A lone tryptophan, set in a loop near a methionine, marks an otherwise lysine-rich site on the target, a cytochrome c domain-containing protein from Nitrospirota. The binder is a nanobody with three binding loops, CDR1, CDR2 and CDR3. All structures and binding effects here are computed, and none is measured at the bench.

Target sequence: MRHTFRVKVVLGWVLALSAWCLTAQWVSAAEGDAAKGKSIYQSKCVNCHGTEGKGDGPLGQKVKPPATNFSSAESKKKSPEALQTTIENGVPKTSMMSWKKQLNEAEIQDVLAYVLSLRK

Starting nanobody: EVQLLESGGGLVQPGGSLRLSCAASGRTFIVLFQAWFRQAPGKERELVSEINGGGSANYADSVKGRFTISRDNSKNTLYLQMNSLKPEDTAVYYCNAILFIDGLIKEYWGQGTLVTVSS

Backbone model:
């Protein structure tokens, strides 16, 4: 009697954990907080990439190569995951620095969400 | 507050050499861009040389082959080696930087150092 009850409870927990893992992956992949991302973007990205992400910030054409326009055809071919990797690692031999020492994983997801909202 | 401190200017004869230095105060930063500009009396400020965060350098045509921009990351100091100086190189030379410091990307200018090339 007691062993059959424990098996039913264990099966219930396994199903709940599976549902939790799936929902966590969905939330992680899809839903950085763009409002928090806007604040990070305005303090750290805007001087090069501009308020609308067109690479037209006051320093955007001075840095070499020039800052990326997120709405360009070339930039729009990049997956959200590729953009995330660019933010984390930077672009070697350019003025685009790595951000993984400056921003934690949640903050990178937040700014990524905001950058994606600037794509037109 | 970050300051760019230029040194190495002075009076030199034609054909002579000078090395300009630009030291940045505030030791913790990442360099995104650095440059030397100059302004001769009655003229607009012009780019002399630039170096990006990745170390790629460019030069104005009037100084190519005579001037060399370099950076010592261990000393946070930008240099301009100026060889074969001409009277036309007489100007105030300004250090310029785009830095990531204190969580922000900002542009900085030095106060300038005078270079006079005259016999």
């Amino acid at each position: 009697m007691r062993h059959t009850f424990r098996v039913k409870v264990v099966l219930g927990w396994v199903l709940a954990l599976s549902a939790w893992c799936l929902t966590a992956q969905w939330v992680s992949a899809a839903e950085g907080d763009a409002a928090k991302g806007k604040s990070i973007y305005q303090s750290k990205c805007v001087n090069c990439h501009g308020t609308e992400g067109k690479g037209d910030g006051p320093l955007g054409q001075k840095v070499k190569p020039p800052a990326t326009n997120f709405s360009s055809a070339e930039s729009k071919k990049k997956s959200p995951e590729a953009l995330q990797t660019t933010i984390e690692n930077g672009v070697p031999k350019t003025s685009m620095m790595s951000w993984k020492k400056q921003l934690n994983e949640a903050e990178i997801q937040d700014v990524l969400a905001y950058v994606l909202s600037l794509r037109k | 507050e970050v300051q760019l401190l230029e040194s190495g200017g002075g009076l030199v004869q034609p054909g002579g050499s000078l090395r300009l230095s630009c030291a940045a105060s505030g030791r913790t930063f990442i360099v995104l861009f650095q440059a030397w500009f100059r302004q001769a009396p009655g003229k607009e400020r012009e780019l002399v040389s630039e170096i990006n965060g990745g170390g790629s350098a460019n030069y104005a045509d009037s100084v190519k082959g005579r001037f060399t921009i370099s950076r010592d990351n261990s000393k946070n100091t930008l240099y301009l080696q100026m060889n074969s100086l001409k009277p036309e190189d007489t100007a105030v030379y300004y250090c310029n930087a785009i830095l990531f410091i204190d969580g922000l990307i900002k542009e900085y200018w030095g106060q300038g150092t005078l270079v006079t090339v005259s016999s």

Numbering runs sequentially along each chain, not by an antibody scheme. Every mutant is made from, and compared with, the incumbent, the best nanobody so far.

Q: What's the likely effect of L to W at position 32 with N to T at position 96? In CDR1, L32 rests on target M97 and hydrogen-bonds through its backbone to target S95. In CDR3, N96 hydrogen-bonds to target K62.

A: Likely a loss in binding. The nanobody docks differently, with W32 against target N47, C48 and L59, and T96 bonded to target Q102. Tryptophan may be too bulky for leucine's place, though neither mutation is tested alone.

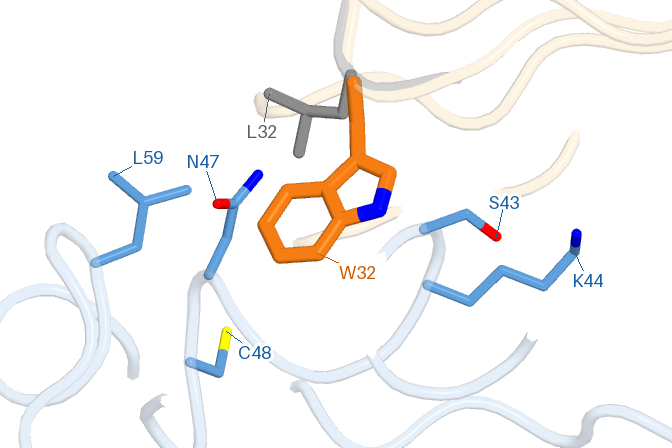
L to W at position 32 is overlaid near target N47, C48 and L59, with the old side chain gray, the new orange and the target's residues blue. Dashes in these pictures mark polar contacts in a single prediction; the text counts only contacts that most of the models share.

Q: Would E to D at position 50 with I to N at position 105 be expected to raise or lower binding? In CDR2, E50 forms a salt bridge with target K64, while the backbone of I105 in CDR3 bonds to target N47.

A: Lower it sharply, most likely. No reliable docking emerges. The shorter aspartate may fall short of the lysine, and asparagine gives up a hydrophobic side chain.

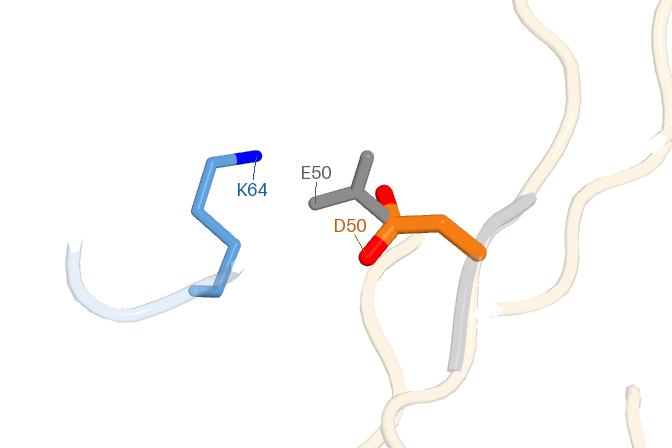
E to D at position 50 is overlaid beside target K64.

Q: How would you characterise I to Y at position 30 with L to G at position 32? Both original CDR1 residues lie against target M97.

A: Strongly unfavourable: predicted binding suffers, and the nanobody's placement becomes uncertain. Glycine plausibly uncovers the methionine and loosens the loop, though tyrosine may share the blame.

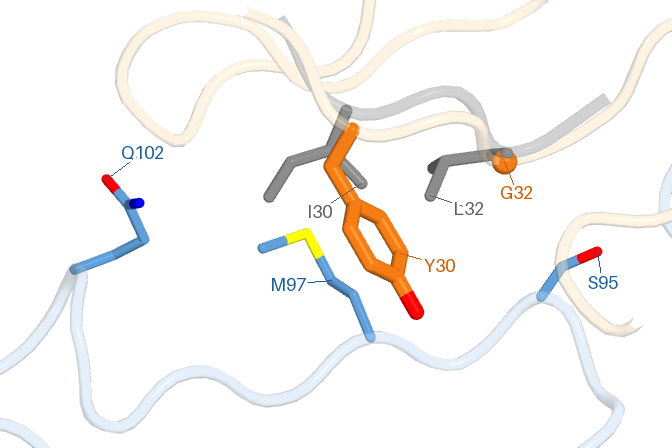
I to Y at position 30 and L to G at position 32 appear with target S95, M97 and Q102.

Q: What should follow from G to N at position 54 with L to F at position 104? G54 in CDR2 grazes target K93 and T94, and L104 in CDR3 grazes target S43.

A: Likely no real change, so the incumbent stays. N54 now leans on target K93 and F104 on target S43, but these closer contacts apparently add little.

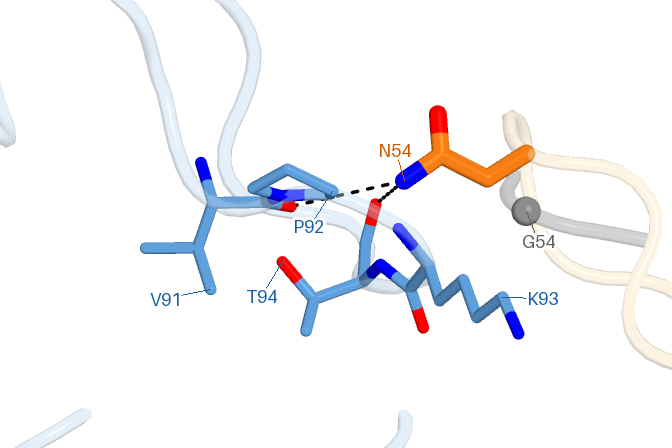
G to N at position 54 is shown by target P92, K93 and T94.

Q: Would I to L at position 98 with F to Y at position 100 be predicted to raise or lower binding? In CDR3, I98 meets target L59 and K62, and F100 nestles against target M97, W99 and Q102.

A: Lower it greatly, most likely. With no dependable model of the complex, contacts cannot say whether the moved side-chain branch or the added hydroxyl is responsible.

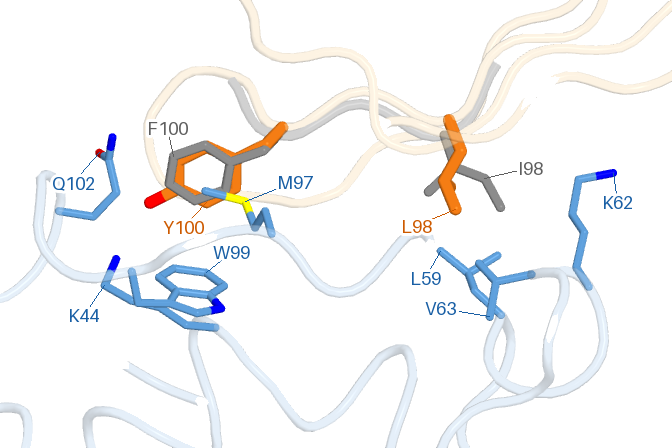
I to L at position 98 and F to Y at position 100 appear with target L59, K62, M97 and W99.

Q: How would you describe L to V at position 104 with E to N at position 107? L104 only brushes target S43, whereas E107, also in CDR3, lies on target L59 and pairs with target K62.

A: Very unfavourable for predicted binding, with no convincing bound arrangement. The likelier cause is that neutral asparagine cannot keep the salt bridge to the lysine.

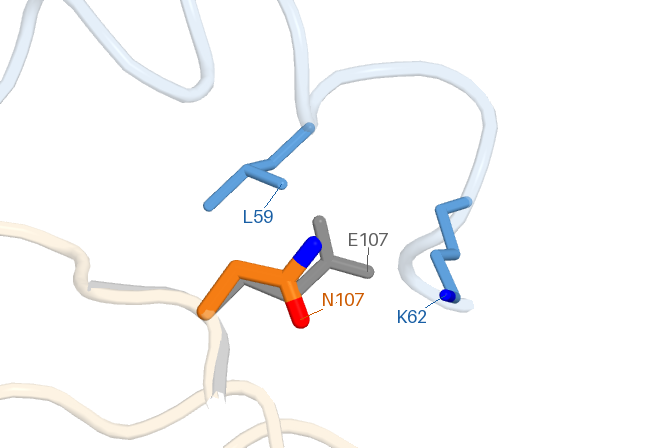
E to N at position 107 is overlaid beside target L59 and K62.

Q: What's the likely effect of I to F at position 30 with L to F at position 32? Both aliphatic originals contact target M97.

A: Likely a large loss in binding, and the nanobody cannot be placed with confidence. Hydrophobicity alone seems insufficient here, perhaps because rigid rings fit poorly around the methionine.

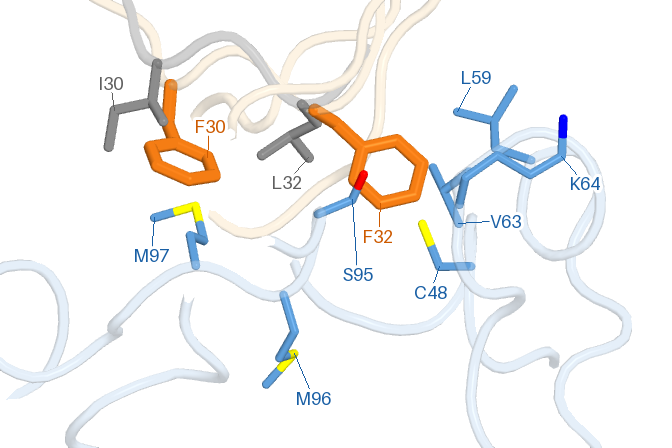
I to F at position 30 and L to F at position 32 are overlaid near target S95, M96 and M97.

Q: Relative to the incumbent, would N to T at position 52 with F to Y at position 100 be expected to raise or lower binding? N52 in CDR2 bonds to the backbone of target K64, and F100 sits against target M97, W99 and Q102.

A: Raise it, most likely, and both mutations carry forward. T52 touches target K64 and T94 and bonds to the backbone of target K93, which binder S56 now also contacts. Y100 keeps the same partners, so the gain may come from CDR2, though that is not isolated. Tyrosine's acceptance also points to leucine at 98 as the earlier problem.

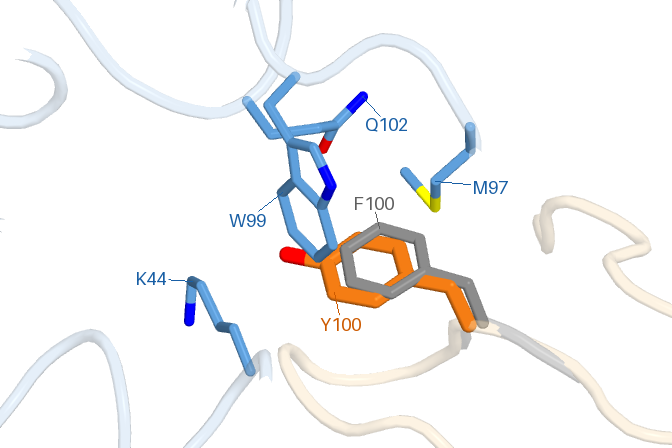
F to Y at position 100 is shown with target M97, W99 and Q102.

Q: How would you characterise I to Y at position 30, G to W at position 54 and S to W at position 56? I30 contacts target M97, G54 skims target K93 and T94, and S56 rests on that same lysine.

A: Strongly unfavourable: modelled binding suffers. The nanobody shifts, no new ring finds a lasting contact, and T52 loses its bond to target K93. Two tryptophans probably crowd this closely approaching loop.

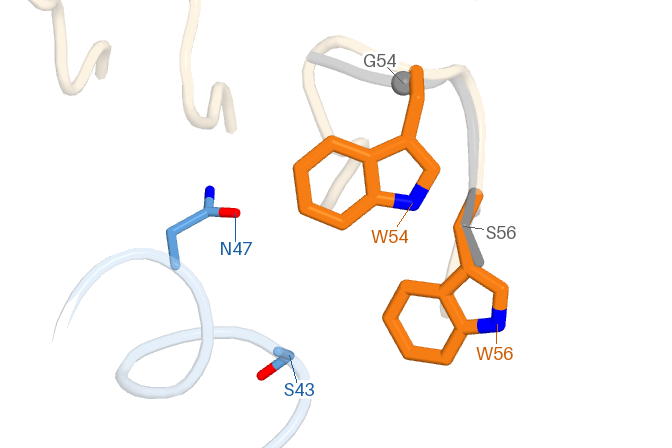
G to W at position 54 and S to W at position 56 are overlaid with target S43 and N47.

Q: What should follow from F to L at position 33 with I to V at position 101? F33 in CDR1 presses on target K62 and K64, while I101 in CDR3 has no consistent partner.

A: Likely a gain in binding, making this the incumbent. L33 retains target K64 and L32 settles onto target S95, but binder F37 and N96 lose their contacts with target K62. A smaller residue may let CDR1 sit closer, though the contacts do not clearly explain the gain.

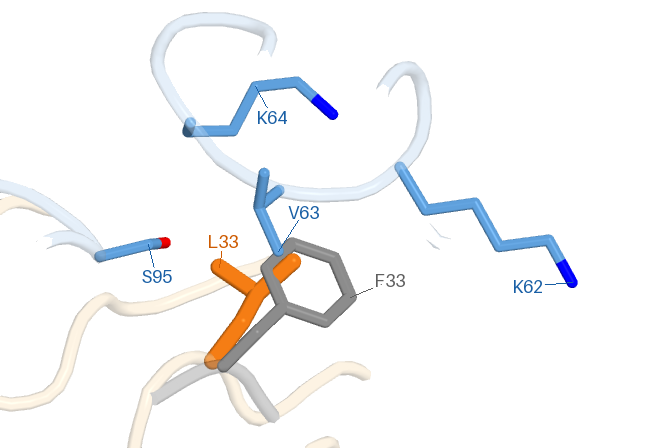
F to L at position 33 appears with target K62, K64 and S95.

Q: Would L to R at position 104 with K to G at position 106 be predicted to raise or lower binding? In CDR3, L104 now rests on target S43, and K106 hardly reaches target L59.

A: Neither; it would likely leave binding about unchanged, and the incumbent stays. Both new residues only graze those partners, suggesting that these side chains are peripheral.

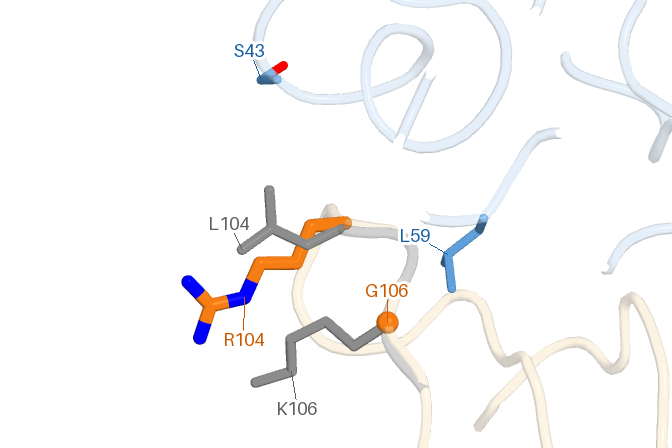
L to R at position 104 and K to G at position 106 appear with target S43 and L59.

Q: How would you describe S to G at position 56, A to T at position 57 and L to R at position 104? S56 contacts target K93, neighbouring A57 has no regular partner, and L104 contacts target S43.

A: Favourable: predicted binding improves, and all three are kept. G56 and G54 gain backbone-to-backbone hydrogen bonds with target K93 and T94 respectively. T57 finds no stable contact, R104 skims target S43, and L33 eases off target K64. Since arginine made little difference before, glycine's flexibility is the plausible source, letting the two backbones meet.

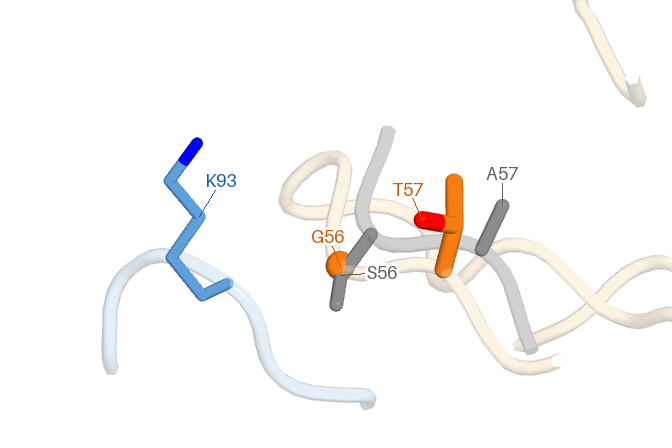
S to G at position 56 and A to T at position 57 are shown by target K93.

Q: What's the likely effect of L to N at position 33, G to I at position 56 and Y to F at position 100? L33 lightly touches target K62, V63, K64 and S95; G56 bonds to target K93; Y100 covers target M97, W99 and Q102.

A: Likely a large loss. The nanobody binds another way, with N33 bonded to the backbone of target S43, F100 on target L59 and I56 unpartnered. Branched isoleucine may disfavour the backbone shape that glycine allows.

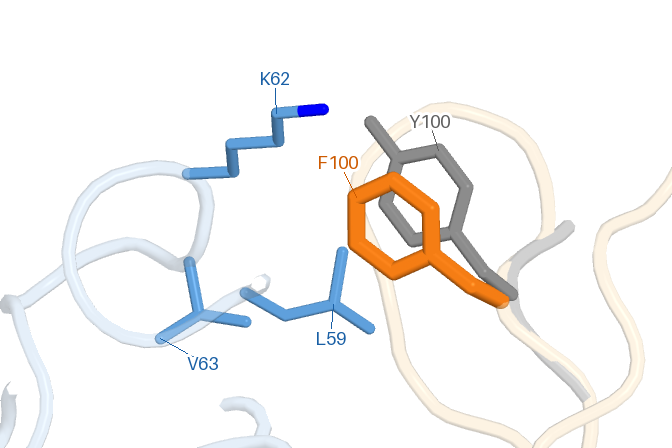
Y to F at position 100 is overlaid near target L59, K62 and V63.

Q: Would I to F at position 30, L to F at position 33 and I to V at position 105 be expected to raise or lower binding? I30 meets target M97 and Q102, L33 has only glancing contacts, and I105 bonds to target N47 while touching target C48.

A: Lower it, most likely. F30 keeps its partners and F33 reaches target K64. V105 retains the backbone bond but loses target C48, plausibly because it is one carbon smaller. Binder Y100 also moves against target K44, which loses its hydrogen bond to the backbone of binder G103.

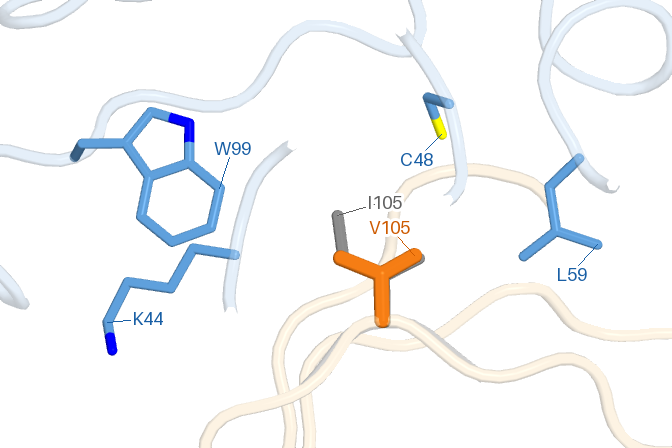
I to V at position 105 appears with target K44, C48, L59 and W99.

Q: How would you characterise G to E at position 54, Y to W at position 100 and I to G at position 105? G54 bonds to the backbones of target K93 and T94, Y100 meets target M97, W99 and Q102, and I105 engages target N47 and C48.

A: Strongly unfavourable for computed binding. E54 lies along target P92, K93 and T94 but keeps only the bond to T94. W100 trades target Q102 for K44, and G103 loses its bond. G105 gives up target C48, while I98 and E107 leave target L59. Disrupted CDR3 packing probably outweighs the added CDR2 contacts.

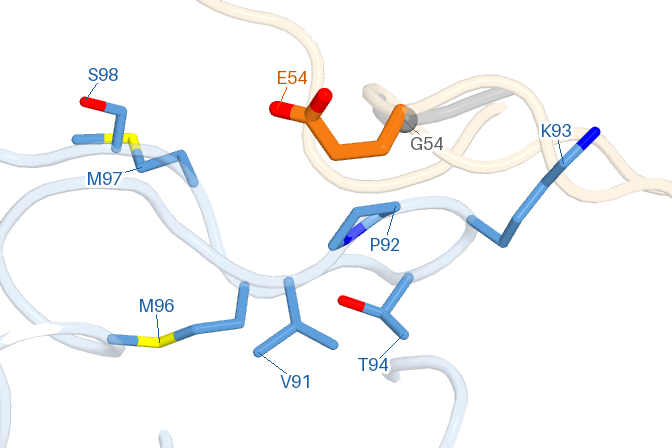
G to E at position 54 is shown by target P92, K93 and T94.

Q: What should follow from L to M at position 32 with Y to F at position 100? L32 engages target S95 and M97, and Y100 lies on target M97, W99 and Q102.

A: Likely a loss in binding. Both replacements keep those contacts, but F100 adds target K44, and G103 again loses its bond there. That may explain the drop, although the starting nanobody holds this bond with F100, so the missing hydroxyl is not a sufficient explanation.

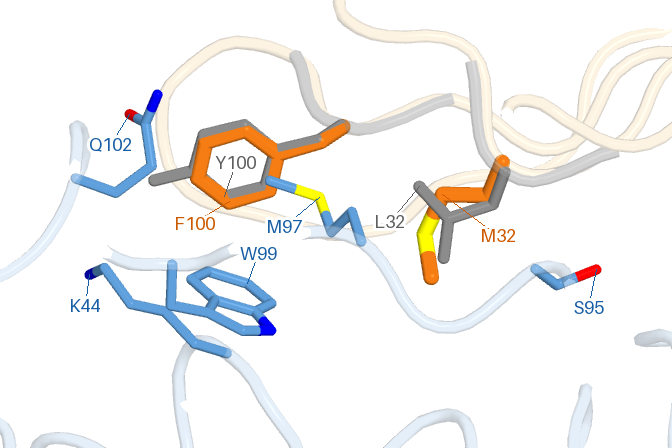
L to M at position 32 and Y to F at position 100 appear with target K44, S95, M97 and W99.

The best design is the last incumbent, carrying the new residues L33, T52, G56, T57, Y100, V101 and R104. It is predicted to bind far better than the start, through a confidently modelled interface.

Final nanobody: EVQLLESGGGLVQPGGSLRLSCAASGRTFIVLLQAWFRQAPGKERELVSEITGGGGTNYADSVKGRFTISRDNSKNTLYLQMNSLKPEDTAVYYCNAILYVDGRIKEYWGQGTLVTVSS

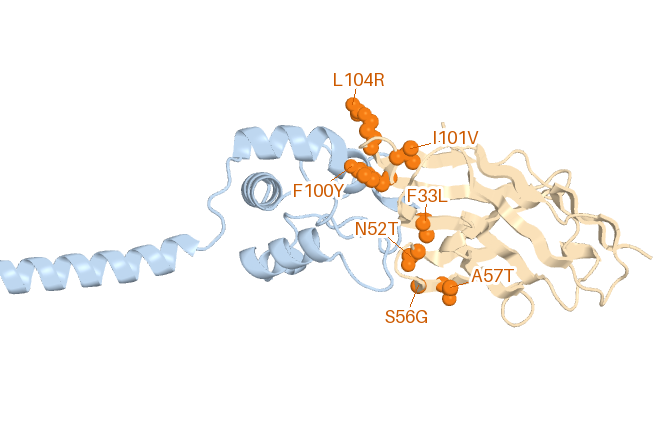
The whole complex shows the target in pale blue and the binder in pale orange, with mutated side chains as orange spheres.

The predictions favour a binder that covers the target's hydrophobic residues with closely fitting side chains: aliphatic I30 and L32 on target M97, Y100 on target M97 and W99, I98 on target L59 and V63, and I105 on target C48. Glutamates at 50 and 107 complement target K64 and K62. In CDR2, compact T52, G54 and G56 allow hydrogen bonds to the target backbone at K93 and T94, while the backbones of binder G103 and I105 hold target K44 and N47.

Binder positions 104 and 106 look tolerant. Because the mutations come in groups, the cautions are inferences, but the predictions argue against aromatic rings at 30 and 32, bulky residues at 54 and 56, leucine at 98, trimming I105, and shortening or neutralising either glutamate.